# Residue edits at the interface of a minibinder and a Cellulosimicrobium epimerase/dehydratase

The binder covered an exposed strand edge, the glycine-rich loop following it and an adjacent, largely hydrophobic patch on an NAD-dependent epimerase/dehydratase family protein from Cellulosimicrobium. All structures, and all judgments of whether an edit strengthened, weakened or maintained binding, came from computation rather than experiment.

Target sequence: MRVVVTGASGFVGGAVARGLVADGHEVWTSSRRDPAVDGARHLAWDLTTGPLADPPTVDAVVHAGAAVSDWCALDVARATNVAGTLAVRDTFPGARFVHVSSGSVYDPYRPSVRAREHEAPVARYLDAYGTTKAEAERALARDVARHPDRGAVVVLRPHAVYGPGDTTLLPRVEAAVRGGRLVLPGGGRVLQSLTHVDTLLAAVRAAVVLPDAAARAPGGEGGPTPGWLVANVADA

Starting binder, 78 residues: MTLYKVNAKSPAEVRRQLAAQLAADDDADSGKYLVELTLKDGRKLRIEIVVEGAASPEEAKEQAVNAMVLIYDREENR

Structure prediction before any mutation:
């Protein structure tokens, strides 16, 4: 298939792009700078500038691009995570849209372990990341309801993703190990639930190739609208 | 203090083996877990995991399991 992967310079997007190239797909990476993924073409694109004016025709998009933001950067996070998501959607309206969301869209005041897909998004979050991930999902859901002729949307909600190439979780854990002891303060909240990058890639592969009839089946978990499918992605 | 031995070939097996041992151990509510991890090449790592401020024993066990999964993945991909 012809597939665009946004956020391909990041940990998740890069792993997805490499995996889809290895599967024999025609892959375009998309980010501001070329991550030079072997076997992929590149689309230089700053999502904050709006839809790409002259896009290739593709069968699917994997949207893995997101800003990691502090609370003090909410307007920047919205430009990237909400407006940028819609810019990607508008650029490829006929393509299957695989949206890499987050377990952060669940209620931040309750454990998300065993949370069911219909329990999110909620009204209130603790930071710009959760807030804007939830806003992006709501915006996509409205787009699907308004434009049933567009490609179906599959929303994947991984928890904290780890594996080869992780630049966030592993450095924190390594820095905390001293003399054969690991102390996890604050209840170890960052380790609450994990998704290995290979588990996420398997879900992305399935979402990309999912038959259109299955992607548009009514009453799917996580959504009332045909063409809107939501799945948690966690290690078993 | 109990020594939990994990000899696994994947992060998923680390999770399954350690979670099962913690669930079966009636005394595993201290928030302190001594784990011996055997890697694919036969090397052994012994790590004490201390979880502070967990809301419950179940949460502390879950964090210990997740920490060992990350340590295993890191060591196997050095």
């Amino acid at each position: 298939m012809r597939v665009v992967v946004t956020g391909a310079s990041g940990f998740v997007g890069g792993a997805v792009a490499r995996g889809l190239v290895a599967d024999g797909h025609e892959v375009w990476t998309s980010s501001r700078r070329d991550p030079a993924v072997d076997g992929a073409r590149h689309l230089a694109w700053d999502l904050t500038t709006g839809p790409l004016a002259d896009p290739p025709t593709v069968d699917a998009v994997v949207h893995a691009g997101a800003a990691v933001s502090d609370w003090c950067a909410l307007d920047v996070a919205r430009a990237t995570n909400v407006a940028g998501t819609l810019a990607v959607r508008d650029t490829f309206p006929g393509a299957r849209f695989v949206h890499v969301s987050s377990g952060s869209v669940y209620d931040p005041y309750r454990p998300s372990v065993r949370a069911r897909e219909h329990e999110a998004p909620v009204a209130r979050y603790l930071d710009a990341y959760g807030t804007t991930k939830a806003e992006a999902e709501r915006a996509l859901a409205r787009d699907v309801a308004r434009h049933p002729d567009r490609g179906a949307v599959v929303v994947l909600r991984p928890h904290a993703v780890y594996g080869p190439g992780d630049t966030t979780l592993l450095p924190r854990v390594e820095a905390a190990v001293r003399g054969g002891r690991l102390v996890l303060p604050g209840g170890g909240r960052v380790l609450q639930s994990l998704t290995h990058v290979d588990t996420l890639l398997a879900a992305v592969r399935a979402a990309v190739v999912l038959p259109d009839a299955a992607a548009r089946a009514p009453g799917g978990e996580g959504g009332p609208t045909p063409g809107w499918l939501v799945a948690n992605v966690a290690d078993a | 203090m109990t020594l939990y031995k994990v000899n696994a070939k994947s992060p998923a097996e680390v999770r399954r083996q350690l979670a099962a041992q913690l669930a079966a151990d009636d005394d595993a509510d201290s928030g302190k877990y001594l784990v011996e991890l055997t890697l694919k090449d036969g090397r052994k790592l012994r790590i004490e995991i201390v979880v502070e401020g967990a809301a419950s024993p179940e949460e502390a066990k879950e964090q210990a399991v997740n920490a060992m999964v990350l340590i295993y993945d890191r060591e196997e991909n050095r």

Initially, the binder's third strand paired with target residues G180 to G187, while its second helix lay across target Y162, L170, L191 and L194. Each mutant was built on the running best and compared with it. Edits always refer to binder residues.

## The second helix and the glycine-rich loop

E59D, in the second helix, was predicted to be tolerated, and the starting design remained the running best. The glutamate had only grazed target G187, and the shorter aspartate grazed Q192 instead. Although a few neighboring contacts disappeared, this peripheral acid apparently contributed little.

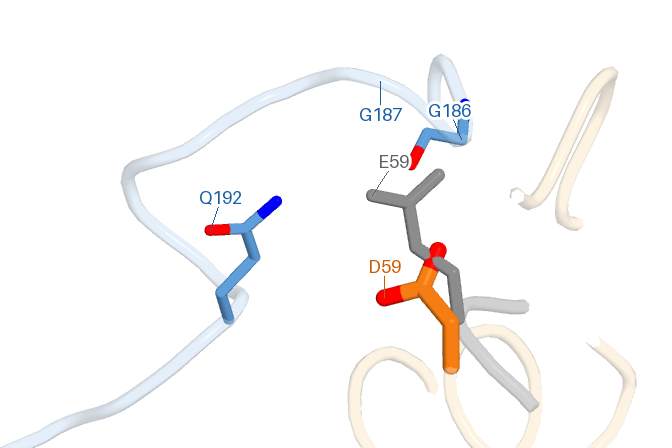
E59D near target G186, G187 and Q192, with the old side chain in gray, the new one in orange and target residues in blue. These views use one predicted model apiece and draw its polar contacts as dashes; the text goes by what most predictions agree on, which may be fewer bonds.

With Q63V, one turn further along, the modelled interface improved, and this mutant became the running best. Valine gave up the glutamine's hydrogen bond to the backbone of target Q192, but packed against that residue as well as G188 and L191. Binder E59 also gained packing and a hydrogen bond with Q192. A compact nonpolar group may suit this site better than a flexible amide that must shed water to bind.

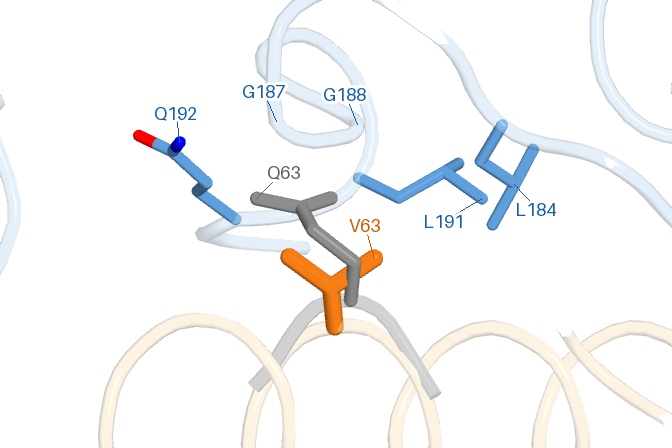
Q63V with target L184, G187, G188, L191 and Q192.

## The paired strand and the ends of the helix

The mutant combining E48N, E52N and V63A was inferior by the score and was discarded. Both asparagines preserved the strand's backbone hydrogen bonds, but position 48 lost its salt bridge to target R181, and position 52 its packing on V183. Alanine at 63 reached only G188. Shortening these side chains plausibly left the interface underfilled, although their separate costs were unresolved.

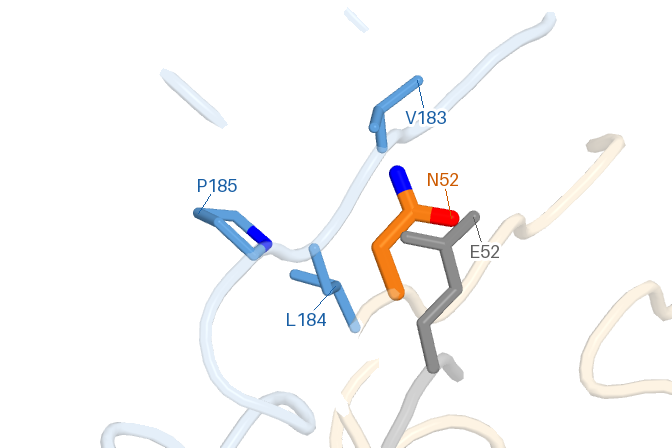
E52N beside target V183, L184 and P185.

G53L, E75Y and R78H were together computed to be unfavorable and were not retained. Leucine in the loop after the strand, like glycine, hardly met the target. Tyrosine removed an acid from the vicinity of target E174 but made little contact. The terminal histidine exchanged arginine's salt bridge with E174 for packing on P164 and L170 and a hydrogen bond to the G163 backbone. These contacts did not clearly explain the decline.

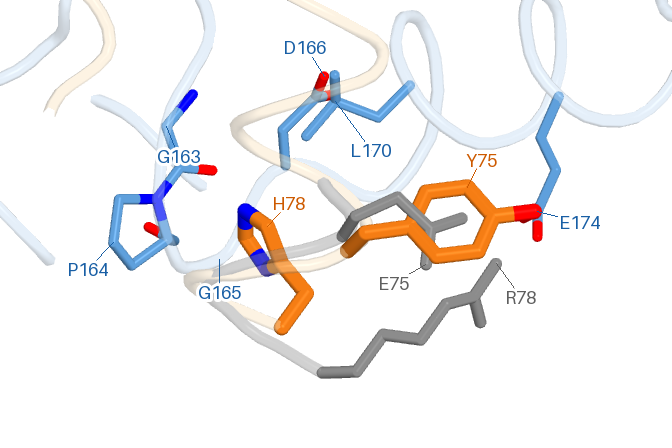
R78H and E75Y with target G163, P164, G165, D166, L170 and E174.

R74Y, late in the second helix, left the modelled interface about as good as before and was not adopted. Tyrosine packed on target L170 and E174 as arginine had, while the salt bridges from binder positions 74 and 78 to E174 disappeared. Packing may therefore have mattered more here than charge pairing.

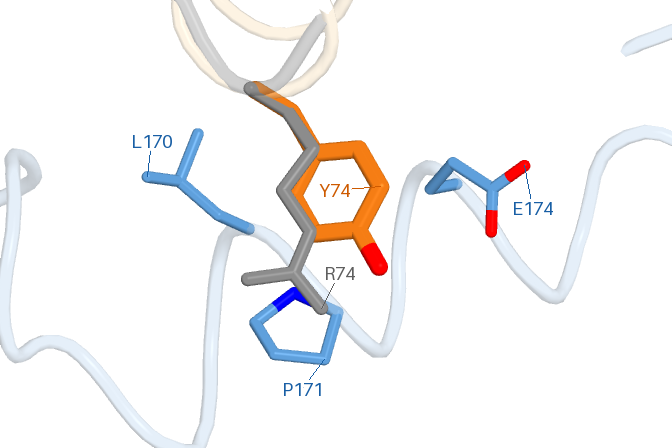
R74Y against target L170, P171 and E174.

The combination of E48W, A54G and D73Q was predicted to be advantageous and became the running best. Tryptophan kept the strand pairing and lay against target R181, without a salt bridge. Glycine removed a marginal loop contact, and neighboring binder A55 settled onto target G187. In the helix, aspartate had packed only on target Y162, whereas the longer, neutral glutamine also reached G163 and L170 and hydrogen-bonded to H196. That reach was a plausible source of the gain, but no mutant isolated it.

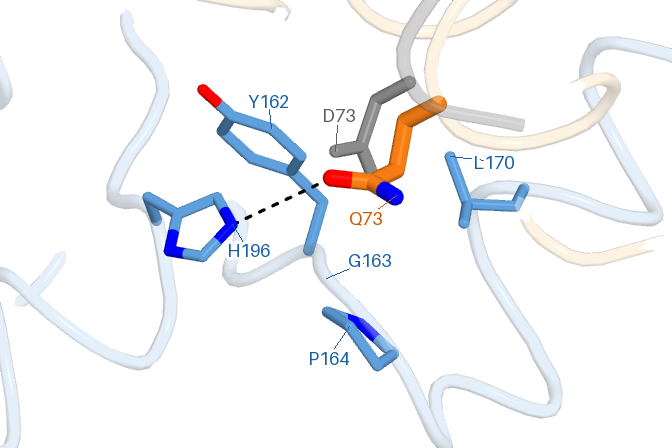
D73Q among target Y162, G163, P164, L170 and H196.

A mutant carrying W48E, E62R and R74Y was superior by the score, and all three edits were carried forward. Glutamate at 48 restored the salt bridge to target R181 while still packing on it. In the helix, arginine at 62 packed on target V113, which glutamate had scarcely reached, despite approaching the like-charged R114. Tyrosine preserved packing on L170, P171 and E174. Since R74Y alone had been neutral earlier, the other edits or their combination may have supplied the benefit.

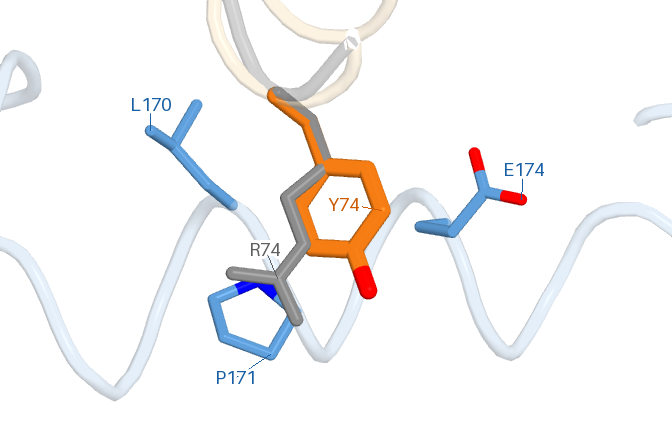
R74Y beside target L170, P171 and E174.

## The center of the helix and the adjoining strand

With Q21M, E48R and N66K, the modelled interface deteriorated sharply, and the mutant was dropped. Position 21, in the first helix, had no lasting target contact with either side chain. Arginine at 48 kept the backbone pairing but lost both packing and the salt bridge with target R181, as expected for like charges. Asparagine at 66 had hydrogen-bonded to the backbones of target L191 and Q192 and packed on L194, whereas lysine engaged only L191. Either charged edit could have been costly.

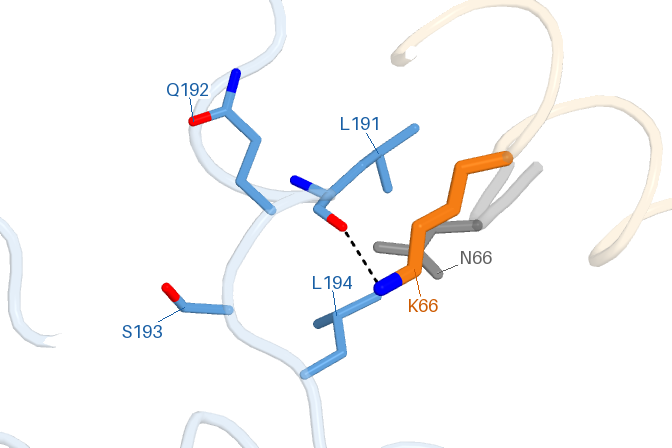
N66K along target L191, Q192, S193 and L194.

G53H, A55Y and A67M were jointly predicted to be severely damaging and were rejected. Histidine remained marginal, but the other edits added contacts. Tyrosine replaced alanine's packing on target G187 with packing on G186 and V190 and a hydrogen bond to the P185 backbone. Helical position 67, formerly barely engaged, now reached target V173, L182 and L184. However, binder E52 lost its backbone hydrogen bonds to G186 and G187, suggesting that added bulk disturbed the pairing.

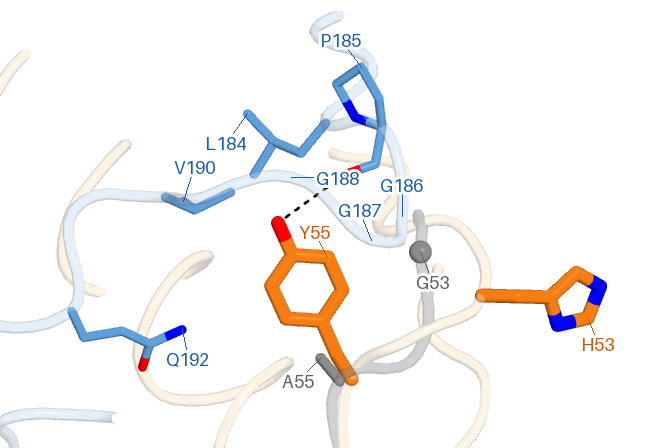
A55Y and G53H with target L184, P185, G186, G187, G188, V190 and Q192.

The mutant with V51L, V63Y and Y74V was computed to be neutral, so the running best stood. Leucine in the strand added packing on target L184. Tyrosine at 63 lost L191 but spread over G187, G188, R189 and Q192, while valine at 74 kept L170 and E174 but lost P171. These positions appeared to accept varied sizes, although gains and losses may have cancelled.

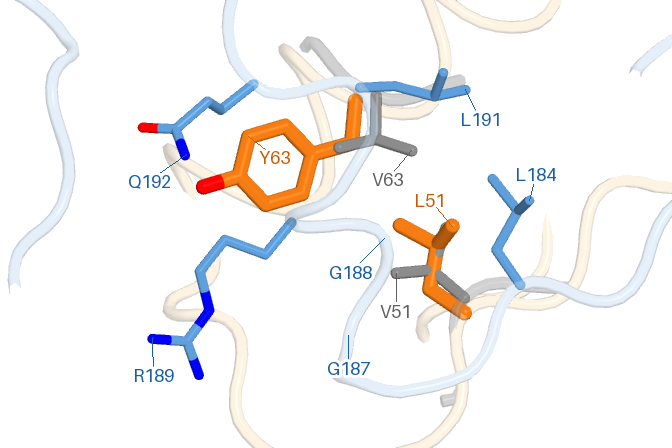
V63Y and V51L with target L184, G187, G188, R189, L191 and Q192.

Reverting the helix through R62E, V63Q and Q73D gave a mutant far inferior by the score, which was set aside. Position 62 lost target V113. Glutamine at 63 formed hydrogen bonds to the target backbone but no longer packed on L191, and aspartate at 73 lost G163 and H196. This supported the three earlier edits collectively, without apportioning credit.

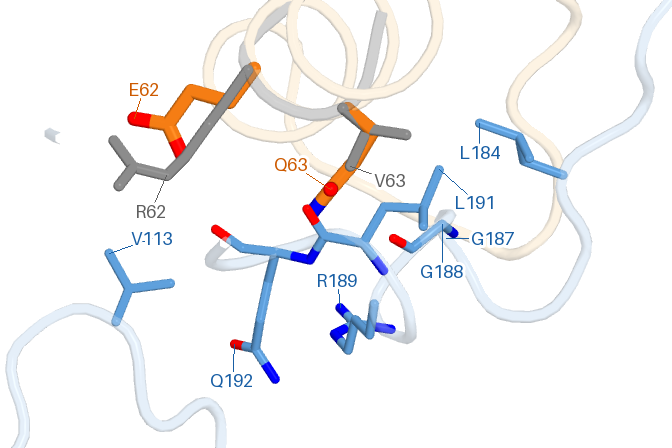
V63Q and R62E with target V113, L184, G187, G188, R189, L191 and Q192.

## The strand margins and the hydrophobic patch

R46E, in the third strand, was predicted to be tolerated but was not kept. Both side chains merely brushed target G180, which probably explained why reversing the charge mattered so little.

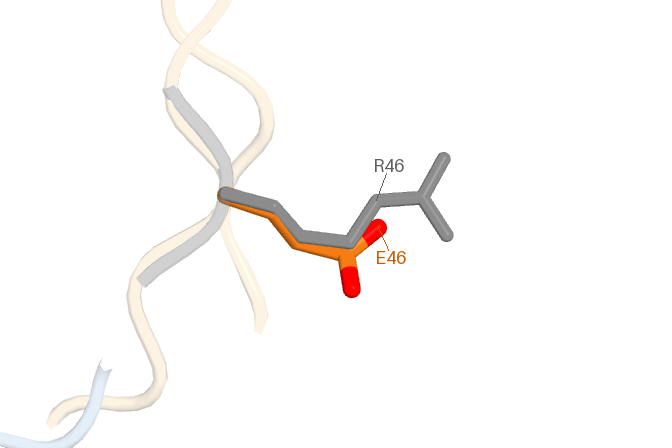
R46E, with no target residue near enough to be drawn.

For A67V, in the second helix, the modelled interface was essentially unchanged, as was the running best. Valine packed on target L182, which alanine had only skimmed, but binder L70 lost contact with target L191. One hydrophobic contact seemingly offset another.

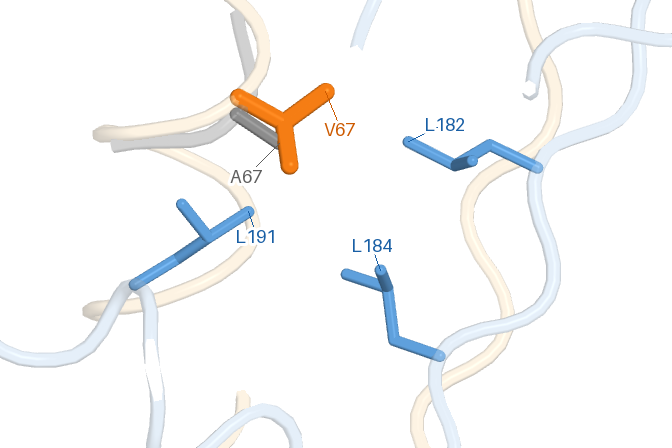
A67V facing target L182, L184 and L191.

R46I, G53E and E75D were together computed to be strongly unfavorable and were not carried forward. Position 46 stayed peripheral, and aspartate at 75 withdrew from the like-charged target E174. Glutamate at 53 formed a backbone hydrogen bond with target G187, but binder E52 lost its bond to G186, and binder R15 its salt bridge to target D235. Replacing glycine may have strained the loop, although this edit was never tested alone.

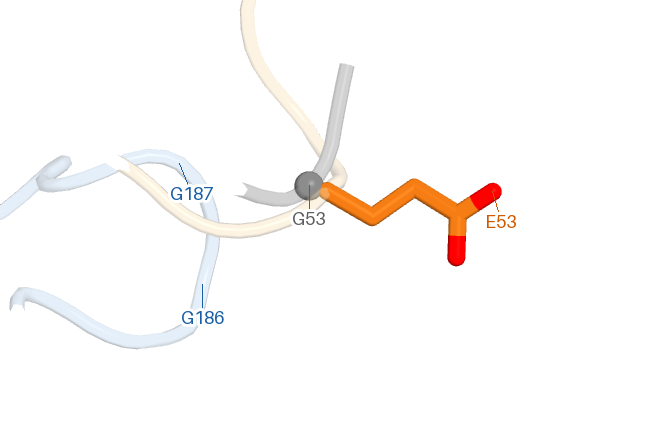
G53E next to target G186 and G187.

Under E52H, A67V and L70F, the modelled interface deteriorated markedly, and the running best was retained. Histidine lost packing on target V183 and the backbone bond to G186, while valine again reached L182. Phenylalanine kept leucine's contacts with target Y162, L169, L170 and V173 but lost L191 and L194, perhaps because a rigid ring fitted the patch poorly. As A67V alone had been neutral, the other edits were the likelier causes.

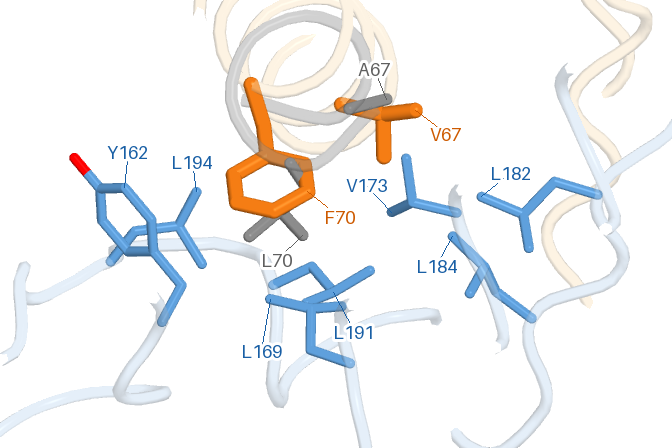
L70F and A67V with target Y162, L169, V173, L182, L184, L191 and L194.

## The complex and the target's preferences

The best design overall differed from the start by A54G, E62R, Q63V, D73Q and R74Y. It was far superior by the score, and its interface was predicted with confidence.

Final binder: MTLYKVNAKSPAEVRRQLAAQLAADDDADSGKYLVELTLKDGRKLRIEIVVEGGASPEEAKRVAVNAMVLIYQYEENR

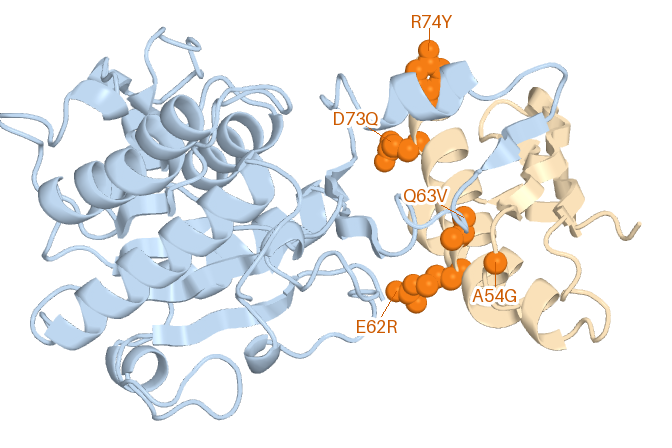
The final complex, with the target in pale blue, the binder in pale orange and side chains differing from the start as orange spheres.

The predictions favored an intact backbone pairing between binder E48, V50 and E52 and the target's strand edge and loop. Position 48 suited a side chain long enough to lie along target R181, with glutamate adding a salt bridge. Binder G53, G54 and A55 kept the following loop small, and binder R15 paired with target D235.

On the helix, the predictions favored leucine at 70 in the hydrophobic patch, asparagine at 66 against the target backbone, valine at 63 on target L191 and glutamine at 73 reaching target H196. Arginine at 62 packed on target V113, while position 74 needed packing on target L170 more than charge. Of the individual gains, only that of Q63V was isolated.

Combinations predicted to weaken binding included those with positive charge at 48 and 66, a replacement for G53 or E52, or an aromatic ring at 70. Additional contacts did not compensate when the strand pairing was disturbed.